Reshaping a minibinder for an Enterococcus Mga-type domain

The target is the M protein trans-acting positive regulator (MGA) HTH domain-containing protein from Enterococcus, possibly just one domain of it. The structures here are models, so every effect on binding is a prediction.

Target sequence: MNVKGKRMMLDNLLESKVRNKVLIFMILFNNNVLHLDKMSTYLNISDVYLKYLVTELNQLLQGKARIQFQKNKHLKLIMAKNVNYLEIIHQIYGESIIL

Starting binder, 81 residues: GKEEIIREAQRKIRKAYKKHFRVFRKIFNEHMAEPDPASIKVIIKYGDKFTEAFKDYMVEVLSILEEAARKIRELEEEEGQ

Predicted structure:
């Protein structure tokens, strides 16, 4: 398979679900707390799908990070001590197909 | 032998990872260091750039693994197996 074929396969595998999970984490890491509707609007996904992705992230990152559903539809990221930002990003990609 | 081919592929993958990781670290340091309410569009833009860089890394990894697999098959053929 040539380079272009490999790229197209990775685009299909990484484009939607994994991309959104990475962005949810990166946004909350930078903003700390964000209204759920604002995040779903920026990502162009439904609130229902956003909640589903957050639930999957919490399962994946158990023990390292947790996204809390707070009052008034806010999301807050809580990271455990000494957990590296890049370690979490790589774990999200690894859930998909990553070495 | 076979072990040497695998060890070389692992070395190449580590080197490729370091190269692409430098790109991600640069993106993070330059554009995502400070929170502000207007930064979400910026975060999405640079997060997508990180995902593109990660895809480039994975293309390189897949190429390295294909080459290693080819070499292992050639080695097995030469040994009459």
């Amino acid at each position: 398979m040539n380079v272009k074929g490999k790229r197209m396969m990775l685009d299909n595998l990484l484009e939607s679900k994994v991309r959104n999970k990475v962005l949810i984490f990166m946004i909350l890491f930078n903003n700390n707390v964000l209204h759920l509707d604002k995040m779903s609007t920026y990502l162009n996904i439904s609130d229902v799908y956003l909640k589903y992705l957050v639930t999957e992230l919490n399962q994946l990152l158990q023990g390292k990070a947790r996204i809390q559903f707070q009052k008034n539809k806010h999301l807050k990221l809580i990271m455990a001590k000494n957990v590296n930002y890049l370690e979490i990003i790589h774990q999200i990609y690894g859930e998909s197909i990553i070495l | 032998g076979k072990e040497e081919i695998i060890r070389e592929a692992q070395r190449k993958i580590r080197k490729a990872y370091k190269k692409h990781f430098r790109v991600f670290r640069k993106i993070f340091n330059e554009h995502m260091a400070e929170p502000d309410p207007a930064s979400i569009k910026v975060i999405i833009k640079y997060g997508d750039k990180f995902t593109e860089a990660f895809k480039d890394y994975m293309v390189e990894v897949l190429s390295i693994l294909e080459e290693a697999a080819r070499k292992i098959r050639e080695l097995e053929e030469e040994e009459g197996q």

The binder starts with two helices against a mostly helical surface. Its first helix reaches target Met26, Tyr85 and His90. Its second does most of the touching, running from target Ile27 and Tyr42, past Tyr93, to a charged patch around Lys6, Arg7 and Asp11. Each step makes replacements in the parent sequence, the best binder so far, and is compared with it.

1. What happens on changing aspartate 56 to serine and valine 61 to glutamate? Binder Asp56 forms a salt bridge with target Arg7, while Val61 has no regular partner. Result: The variant ranks far lower, with no reliable binding arrangement. Losing the bridge or putting a charge at a hydrophobic position could each be responsible.

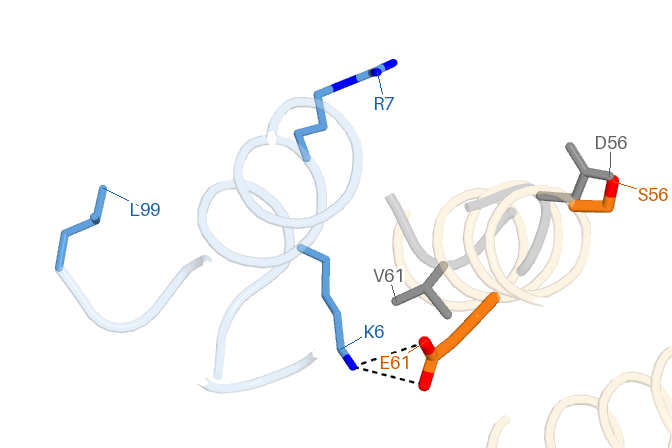
Binder replacements valine 61 to glutamate and aspartate 56 to serine with target Lys6, Arg7 and Leu99, with old side chains gray, new ones orange and target residues blue. The close-ups each come from a single predicted structure, whose polar contacts are dashed; the description keeps to bonds found in a majority of the models.

2. How does the binder respond to phenylalanine 28 to isoleucine, isoleucine 44 to threonine and phenylalanine 50 to histidine? The old residues rest on target Tyr85, on Leu23 and Tyr42, and on Ile89 and Tyr93, respectively. Result: The trio is predicted to destabilize the complex severely, leaving its placement uncertain. Shrinking three hydrophobic side chains, two of them to polar ones, probably removes too much packing.

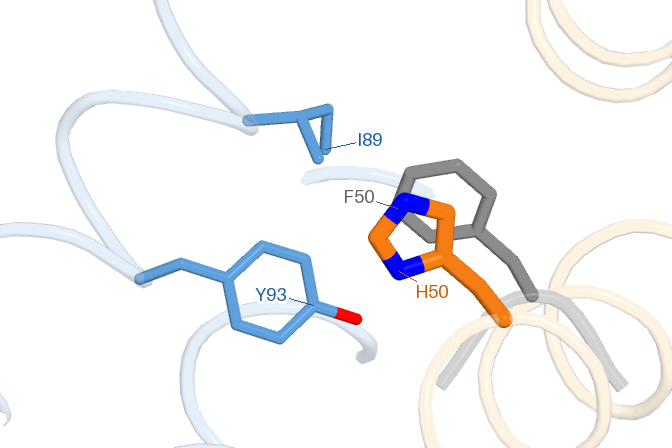
Phenylalanine 50 to histidine, laid onto the earlier design's pose, with target Ile89 and Tyr93.

3. What about serine 39 to methionine with isoleucine 40 to arginine? Binder Ser39 lies in the loop without a steady partner, and Ile40 nestles against target Ile27, Leu34 and Tyr42. Result: This pair ranks lower and cannot be placed with confidence. A charged arginine seems ill suited to that greasy patch, though the methionine may contribute.

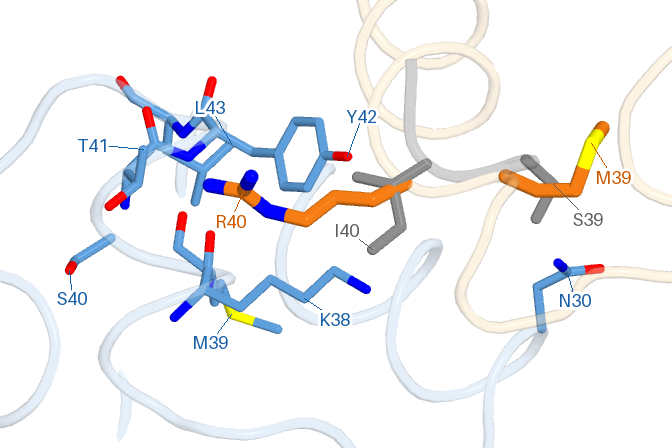
Isoleucine 40 to arginine and serine 39 to methionine, laid onto the earlier design's pose, near target Asn30 and Tyr42.

4. What follows from glutamate 52 to glutamine and lysine 55 to glutamate? Binder Glu52 pairs with target Arg7 but sits near the like-charged Asp11. Binder Lys55 bridges to target Asp11 and Glu15 and lies along Arg7 and Leu14. Result: The design ranks much lower, and no dependable pose emerges. The likeliest cause is the charge reversal at 55, which would face two acidic target residues.

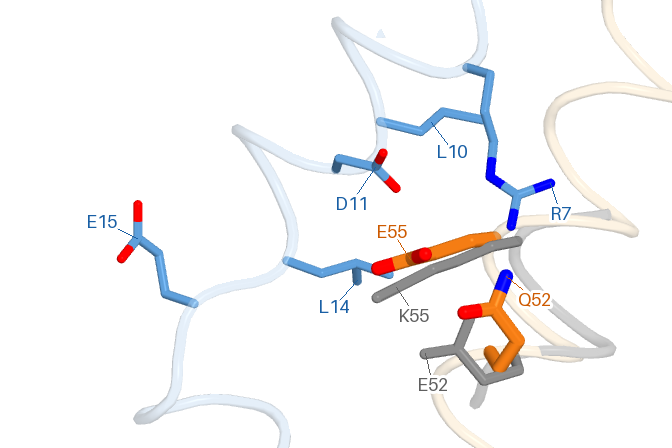
Lysine 55 to glutamate and glutamate 52 to glutamine with target Arg7, Asp11 and Glu15.

5. What comes of histidine 20 to valine, serine 63 to threonine and glutamate 66 to glutamine? Binder His20 has no consistent contact, Ser63 grazes target Lys6, and Glu66 forms a salt bridge with that lysine. Result: Together they are predicted to stabilize the complex greatly, and this becomes the parent sequence. Thr63 and Gln66 both hydrogen-bond to target Lys6, while Val20 finds no steady partner. Binder Ala38 gains contacts with target Asn30 and Asn31, Phe21 shifts from target His90 to Glu87, and Ile40 leaves target Leu34. Two neutral partners may suit the lysine well, but the credit cannot be divided.

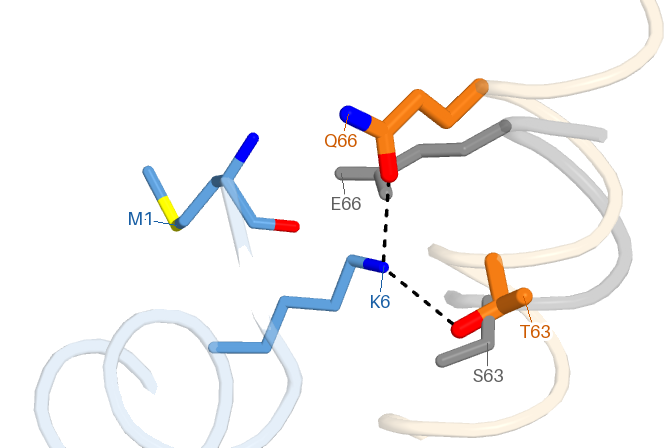
Glutamate 66 to glutamine and serine 63 to threonine with target Met1 and Lys6.

6. What is the effect of phenylalanine 21 to tyrosine and valine 59 to phenylalanine? Binder Phe21 leans on target Leu86 and Glu87, and Val59 fits among target Val3, Lys6 and Arg7. Result: The ranking is about the same, so the parent sequence stays. Tyr21 only skims target Asn84 and Leu86, Phe59 keeps just Arg7, and a few contacts fade elsewhere. The larger side chains appear tolerated without adding useful packing.

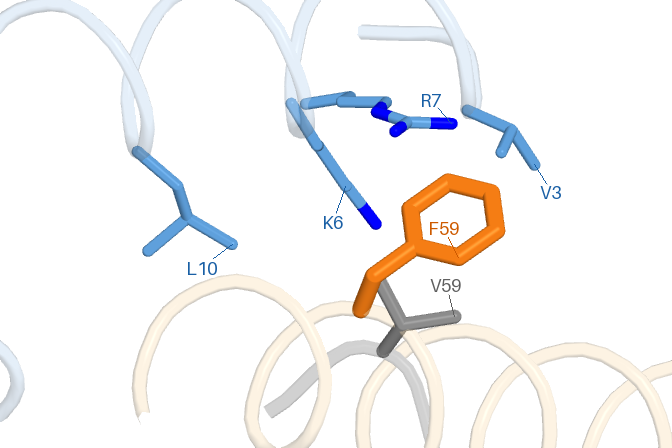
Valine 59 to phenylalanine with target Val3, Lys6, Arg7 and Leu10.

7. What does histidine 31 to lysine do? Binder His31, on the first helix, brushes target Met26 and Asn30. Result: It ranks lower. Lys31 does pack against target Met26 and hydrogen-bond to Asn30, but binder Phe21 loses target Glu87, and the backbone of binder Gly47 loses its hydrogen bond to target Tyr93. The local gain may come at the cost of fit elsewhere.

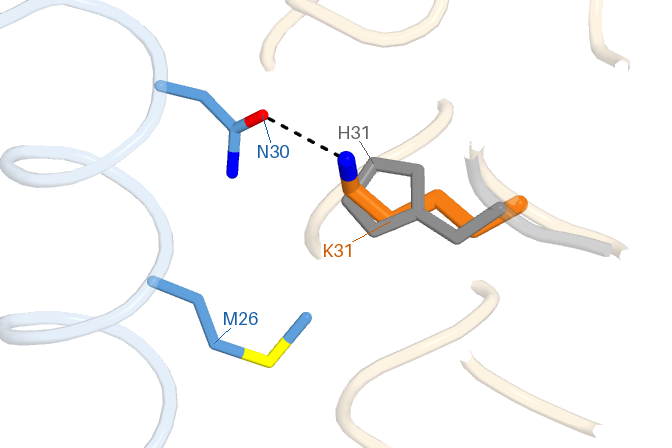
Histidine 31 to lysine with target Met26 and Asn30.

8. How does glutamate 52 to serine fare? Binder Glu52 makes a salt bridge with target Arg7. Result: The predicted stability is essentially unchanged, and the replacement is not kept. Ser52 has no lasting contact, so this bridge looks dispensable, perhaps because binder Asp56 can pair with the same arginine. That also points toward position 55 as the trouble in step 4.

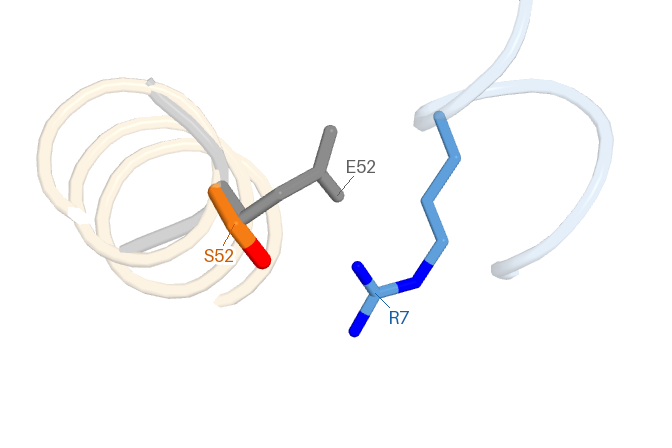
Glutamate 52 to serine with target Arg7.

9. And proline 37 to glutamine? Binder Pro37 sits in the loop, just within reach of target Asn30. Result: The variant ranks level with the parent sequence, which is retained. Gln37 touches the asparagine just as lightly, and binder Phe50 picks up target Tyr85. This position is probably too peripheral for the swap to matter.

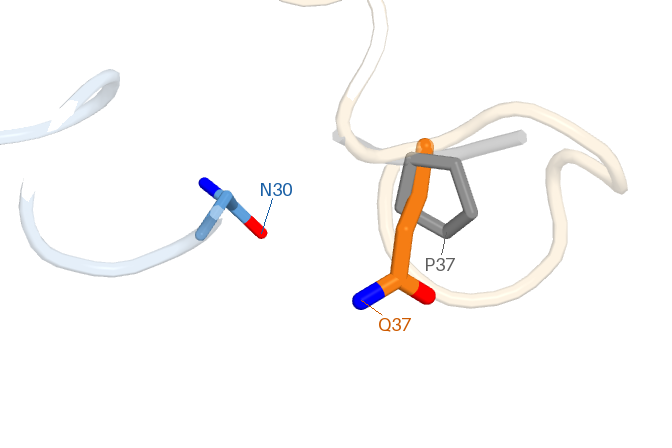
Proline 37 to glutamine with target Asn30.

10. What happens with phenylalanine 54 to lysine? The binder's ring lies among target Leu14, His90, Tyr93 and Ile97. Result: The replacement is predicted to destabilize the complex. Lys54 holds on to Tyr93 alone, and binder Phe21 and Phe24 both lose target Leu86. A thin, charged chain probably cannot fill this largely hydrophobic hollow, and the first helix seems to loosen with it.

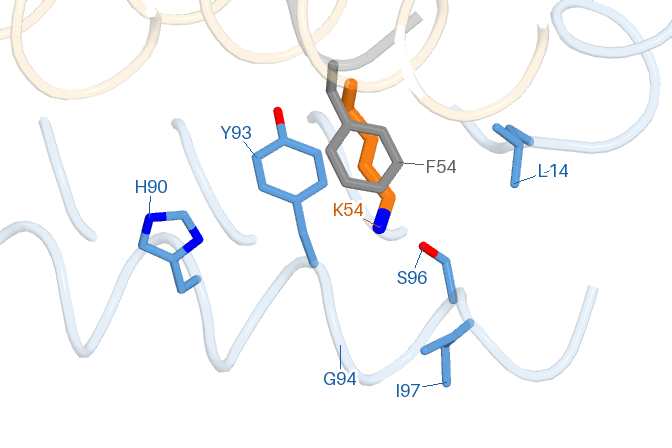
Phenylalanine 54 to lysine with target Leu14, His90, Tyr93 and Ile97.

11. What about tyrosine 17 to lysine? Binder Tyr17, on the first helix, rests against target His90. Result: This ranks higher and is carried forward as the parent sequence. Lys17 hardly reaches the histidine, but binder Phe21 now packs against it. Removing the tyrosine may let that neighboring ring settle in, since the lysine itself shows little direct contribution.

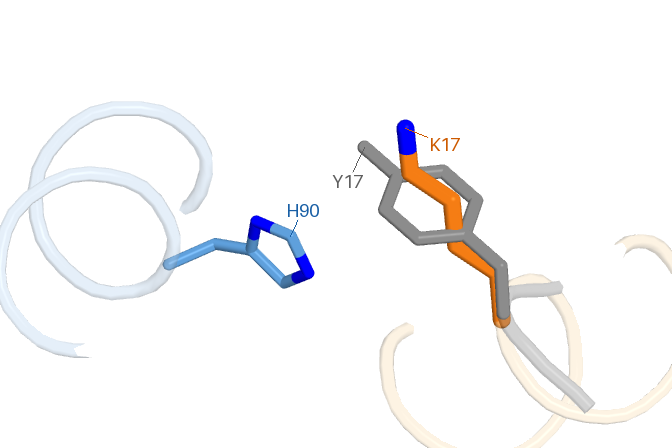
Tyrosine 17 to lysine with target His90.

12. How do threonine 51 to isoleucine and glutamate 52 to arginine play out? Binder Thr51 packs against target Tyr93 and hydrogen-bonds to it through both side chain and backbone. Binder Glu52 bridges to target Arg7, near the like-charged Glu15. Result: The pair ranks lower. Ile51 keeps the packing and backbone bond and adds target Arg19, but has no hydroxyl to offer, while Arg52 finds no partner. Since serine is tolerated at 52, the cost may lie in the missing hydroxyl or in bringing a positive charge near target Arg7.

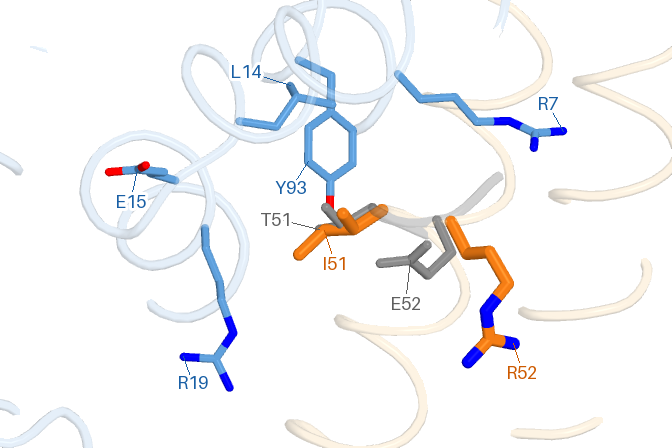
Threonine 51 to isoleucine and glutamate 52 to arginine with target Arg7, Glu15, Arg19 and Tyr93.

13. What does alanine 38 to leucine bring? In the binder's loop, Ala38 sits against target Asn30, and its backbone hydrogen-bonds to target Asn31. Result: Leucine is predicted to destabilize the complex. Both contacts survive, so they do not explain the drop. A bulky hydrophobic group may simply be awkward beside these polar residues.

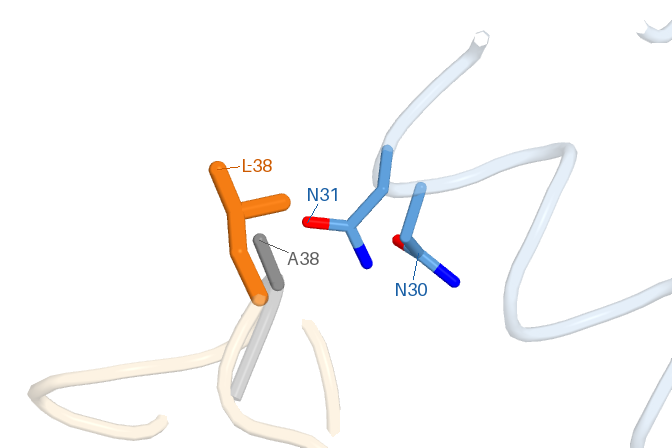
Alanine 38 to leucine with target Asn30 and Asn31.

14. What follows from proline 37 to histidine and lysine 55 to aspartate? Binder Pro37 grazes target Asn30. Binder Lys55 stretches across target Arg7, Leu10 and Leu14 and forms salt bridges with Asp11 and Glu15. Result: The variant ranks far lower. His37 still grazes the asparagine, but Asp55 loses both bridges and all its packing, and sits near the like-charged target Glu15. Contacts also slip at binder Phe21, Phe24 and Thr51. As in step 4, an acid at 55 is the main suspect.

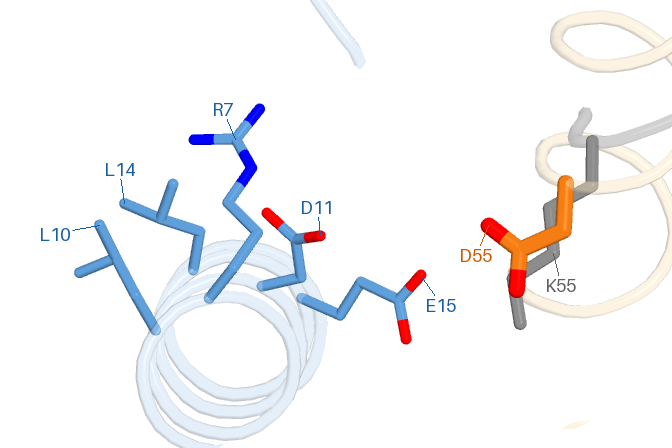
Lysine 55 to aspartate with target Arg7, Leu10, Asp11, Leu14 and Glu15.

15. What comes of valine 20 to serine, glutamate 52 to aspartate and phenylalanine 54 to glutamine? Binder Val20 now brushes target His90, Glu52 pairs with target Arg7, and Phe54 fills the hollow beside target Tyr93. Result: A large destabilization is predicted, with no trustworthy pose. Losing the ring at 54 is a plausible cause given step 10, although the other replacements may add to it.

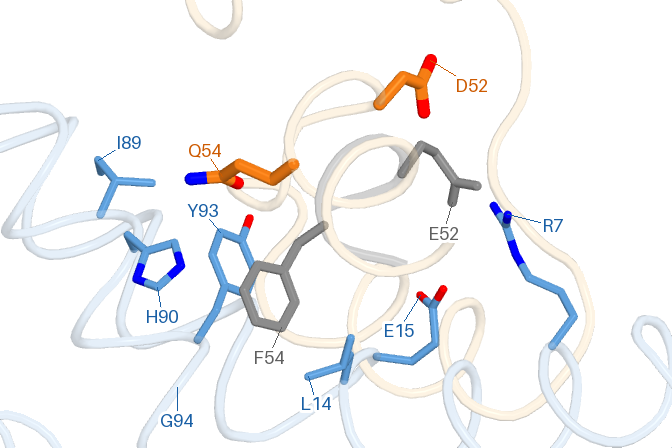
Phenylalanine 54 to glutamine and glutamate 52 to aspartate, laid onto the earlier design's pose, with target Arg7, Leu14, His90 and Tyr93.

16. What is the effect of histidine 31 to glutamine and glycine 47 to phenylalanine? Binder His31 lightly touches target Met26 and Asn30, while Gly47, on the second helix, skims target Leu23, Met26 and Tyr93. Result: The pair is predicted to stabilize the complex and becomes the parent sequence. Gln31 hydrogen-bonds to target Asn30, and Phe47 packs against target Arg19, Val22, Leu23 and Met26. Binder Tyr57 also gains target His90, though some contacts go, including the bridge from binder Asp48 to target Arg19. The ring probably fills space that glycine leaves empty, but neither replacement is tested alone.

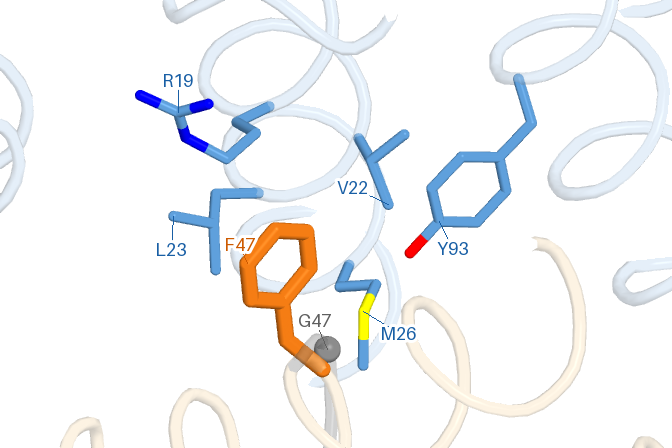
Glycine 47 to phenylalanine with target Arg19, Val22, Leu23, Met26 and Tyr93.

17. How about arginine 25 to glutamine, phenylalanine 28 to histidine and alanine 38 to serine? Binder Arg25 just reaches target Leu86, Phe28 lies on target Tyr85 and Leu86, and Ala38 meets target Asn30 and Asn31. Result: The ranking hardly moves, and the parent sequence stands. Gln25 packs against the leucine, His28 keeps the old ring's partners, and Ser38 adds a hydrogen bond to the backbone of target Asn30. A flat ring at 28 and a small residue at 38 seem to preserve the fit.

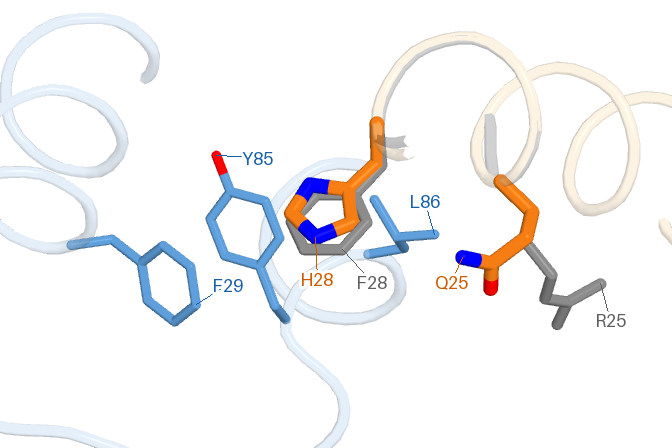
Phenylalanine 28 to histidine and arginine 25 to glutamine with target Phe29, Tyr85 and Leu86.

18. What happens with phenylalanine 21 to glycine, isoleucine 43 to tyrosine and phenylalanine 54 to asparagine? Binder Phe21 covers target Leu86, Glu87 and His90, Ile43 fits against target Met26, Ile27 and Asn30, and Phe54 meets target His90, Tyr93 and Ile97. Result: This combination ranks much lower and has no convincing placement. It removes two rings beside target His90 and may crowd position 43, so the blame cannot be assigned to one replacement.

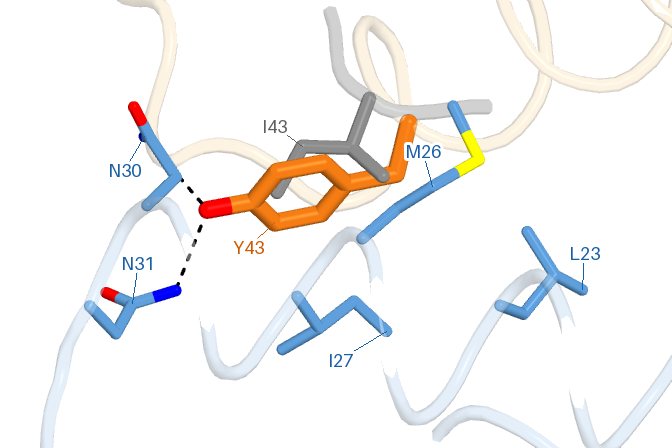
Isoleucine 43 to tyrosine with target Leu23, Met26, Ile27, Asn30 and Asn31.

19. What do phenylalanine 21 to proline, arginine 25 to alanine and lysine 55 to alanine do? Binder Phe21 packs against target Leu86, Glu87 and His90, and Arg25 brushes Leu86. Binder Lys55 bridges to target Asp11 and lies along Arg7, Leu10 and Leu14. Result: These are predicted to destabilize the complex. Pro21 has no steady contact, Ala25 still brushes target Leu86, and Ala55 keeps only target Leu10. Lost packing, the lost bridge and a proline within a helix could all contribute.

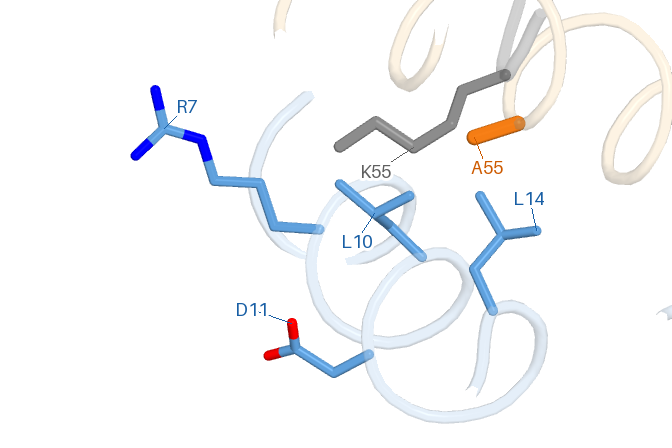
Lysine 55 to alanine with target Arg7, Leu10, Asp11 and Leu14.

The best design overall comes from step 16. It ranks far higher than the start and has a confidently modeled interface. It carries tyrosine 17 to lysine, histidine 20 to valine, histidine 31 to glutamine, glycine 47 to phenylalanine, serine 63 to threonine and glutamate 66 to glutamine.

Final binder: GKEEIIREAQRKIRKAKKKVFRVFRKIFNEQMAEPDPASIKVIIKYFDKFTEAFKDYMVEVLTILQEAARKIRELEEEEGQ

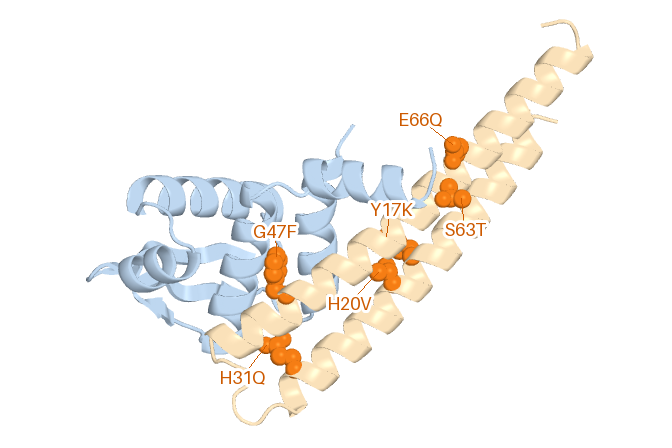
The whole final complex, with the target pale blue, the binder pale orange and side chains that differ from the start as orange spheres.

What does this target want? The predictions favor a hydrophobic center: binder Phe54 against target His90, Tyr93 and Ile97, Phe50 beside target Ile89, and Phe47 over target Val22, Leu23 and Met26. Binder Ile40 and Ile43 extend that surface to target Ile27, while rings at 21, 24 and 28 cover target Leu86 and its neighbors. Around the center, they favor binder Lys55 facing target Asp11, Asp56 facing Arg7, Thr51 bonding to Tyr93, and neutral hydrogen-bonding side chains at 63 and 66 for target Lys6 and at 31 for target Asn30.

The predictions argue against acids at binder position 55, polar or charged residues at 54, lysine at 31 and bulk at 38, while lysine beats tyrosine at 17. Position 37 tolerates glutamine and 52 tolerates serine. Apart from those six single replacements at 17, 31, 37, 38, 52 and 54, these preferences rest on grouped changes or modeled contacts and are less certain.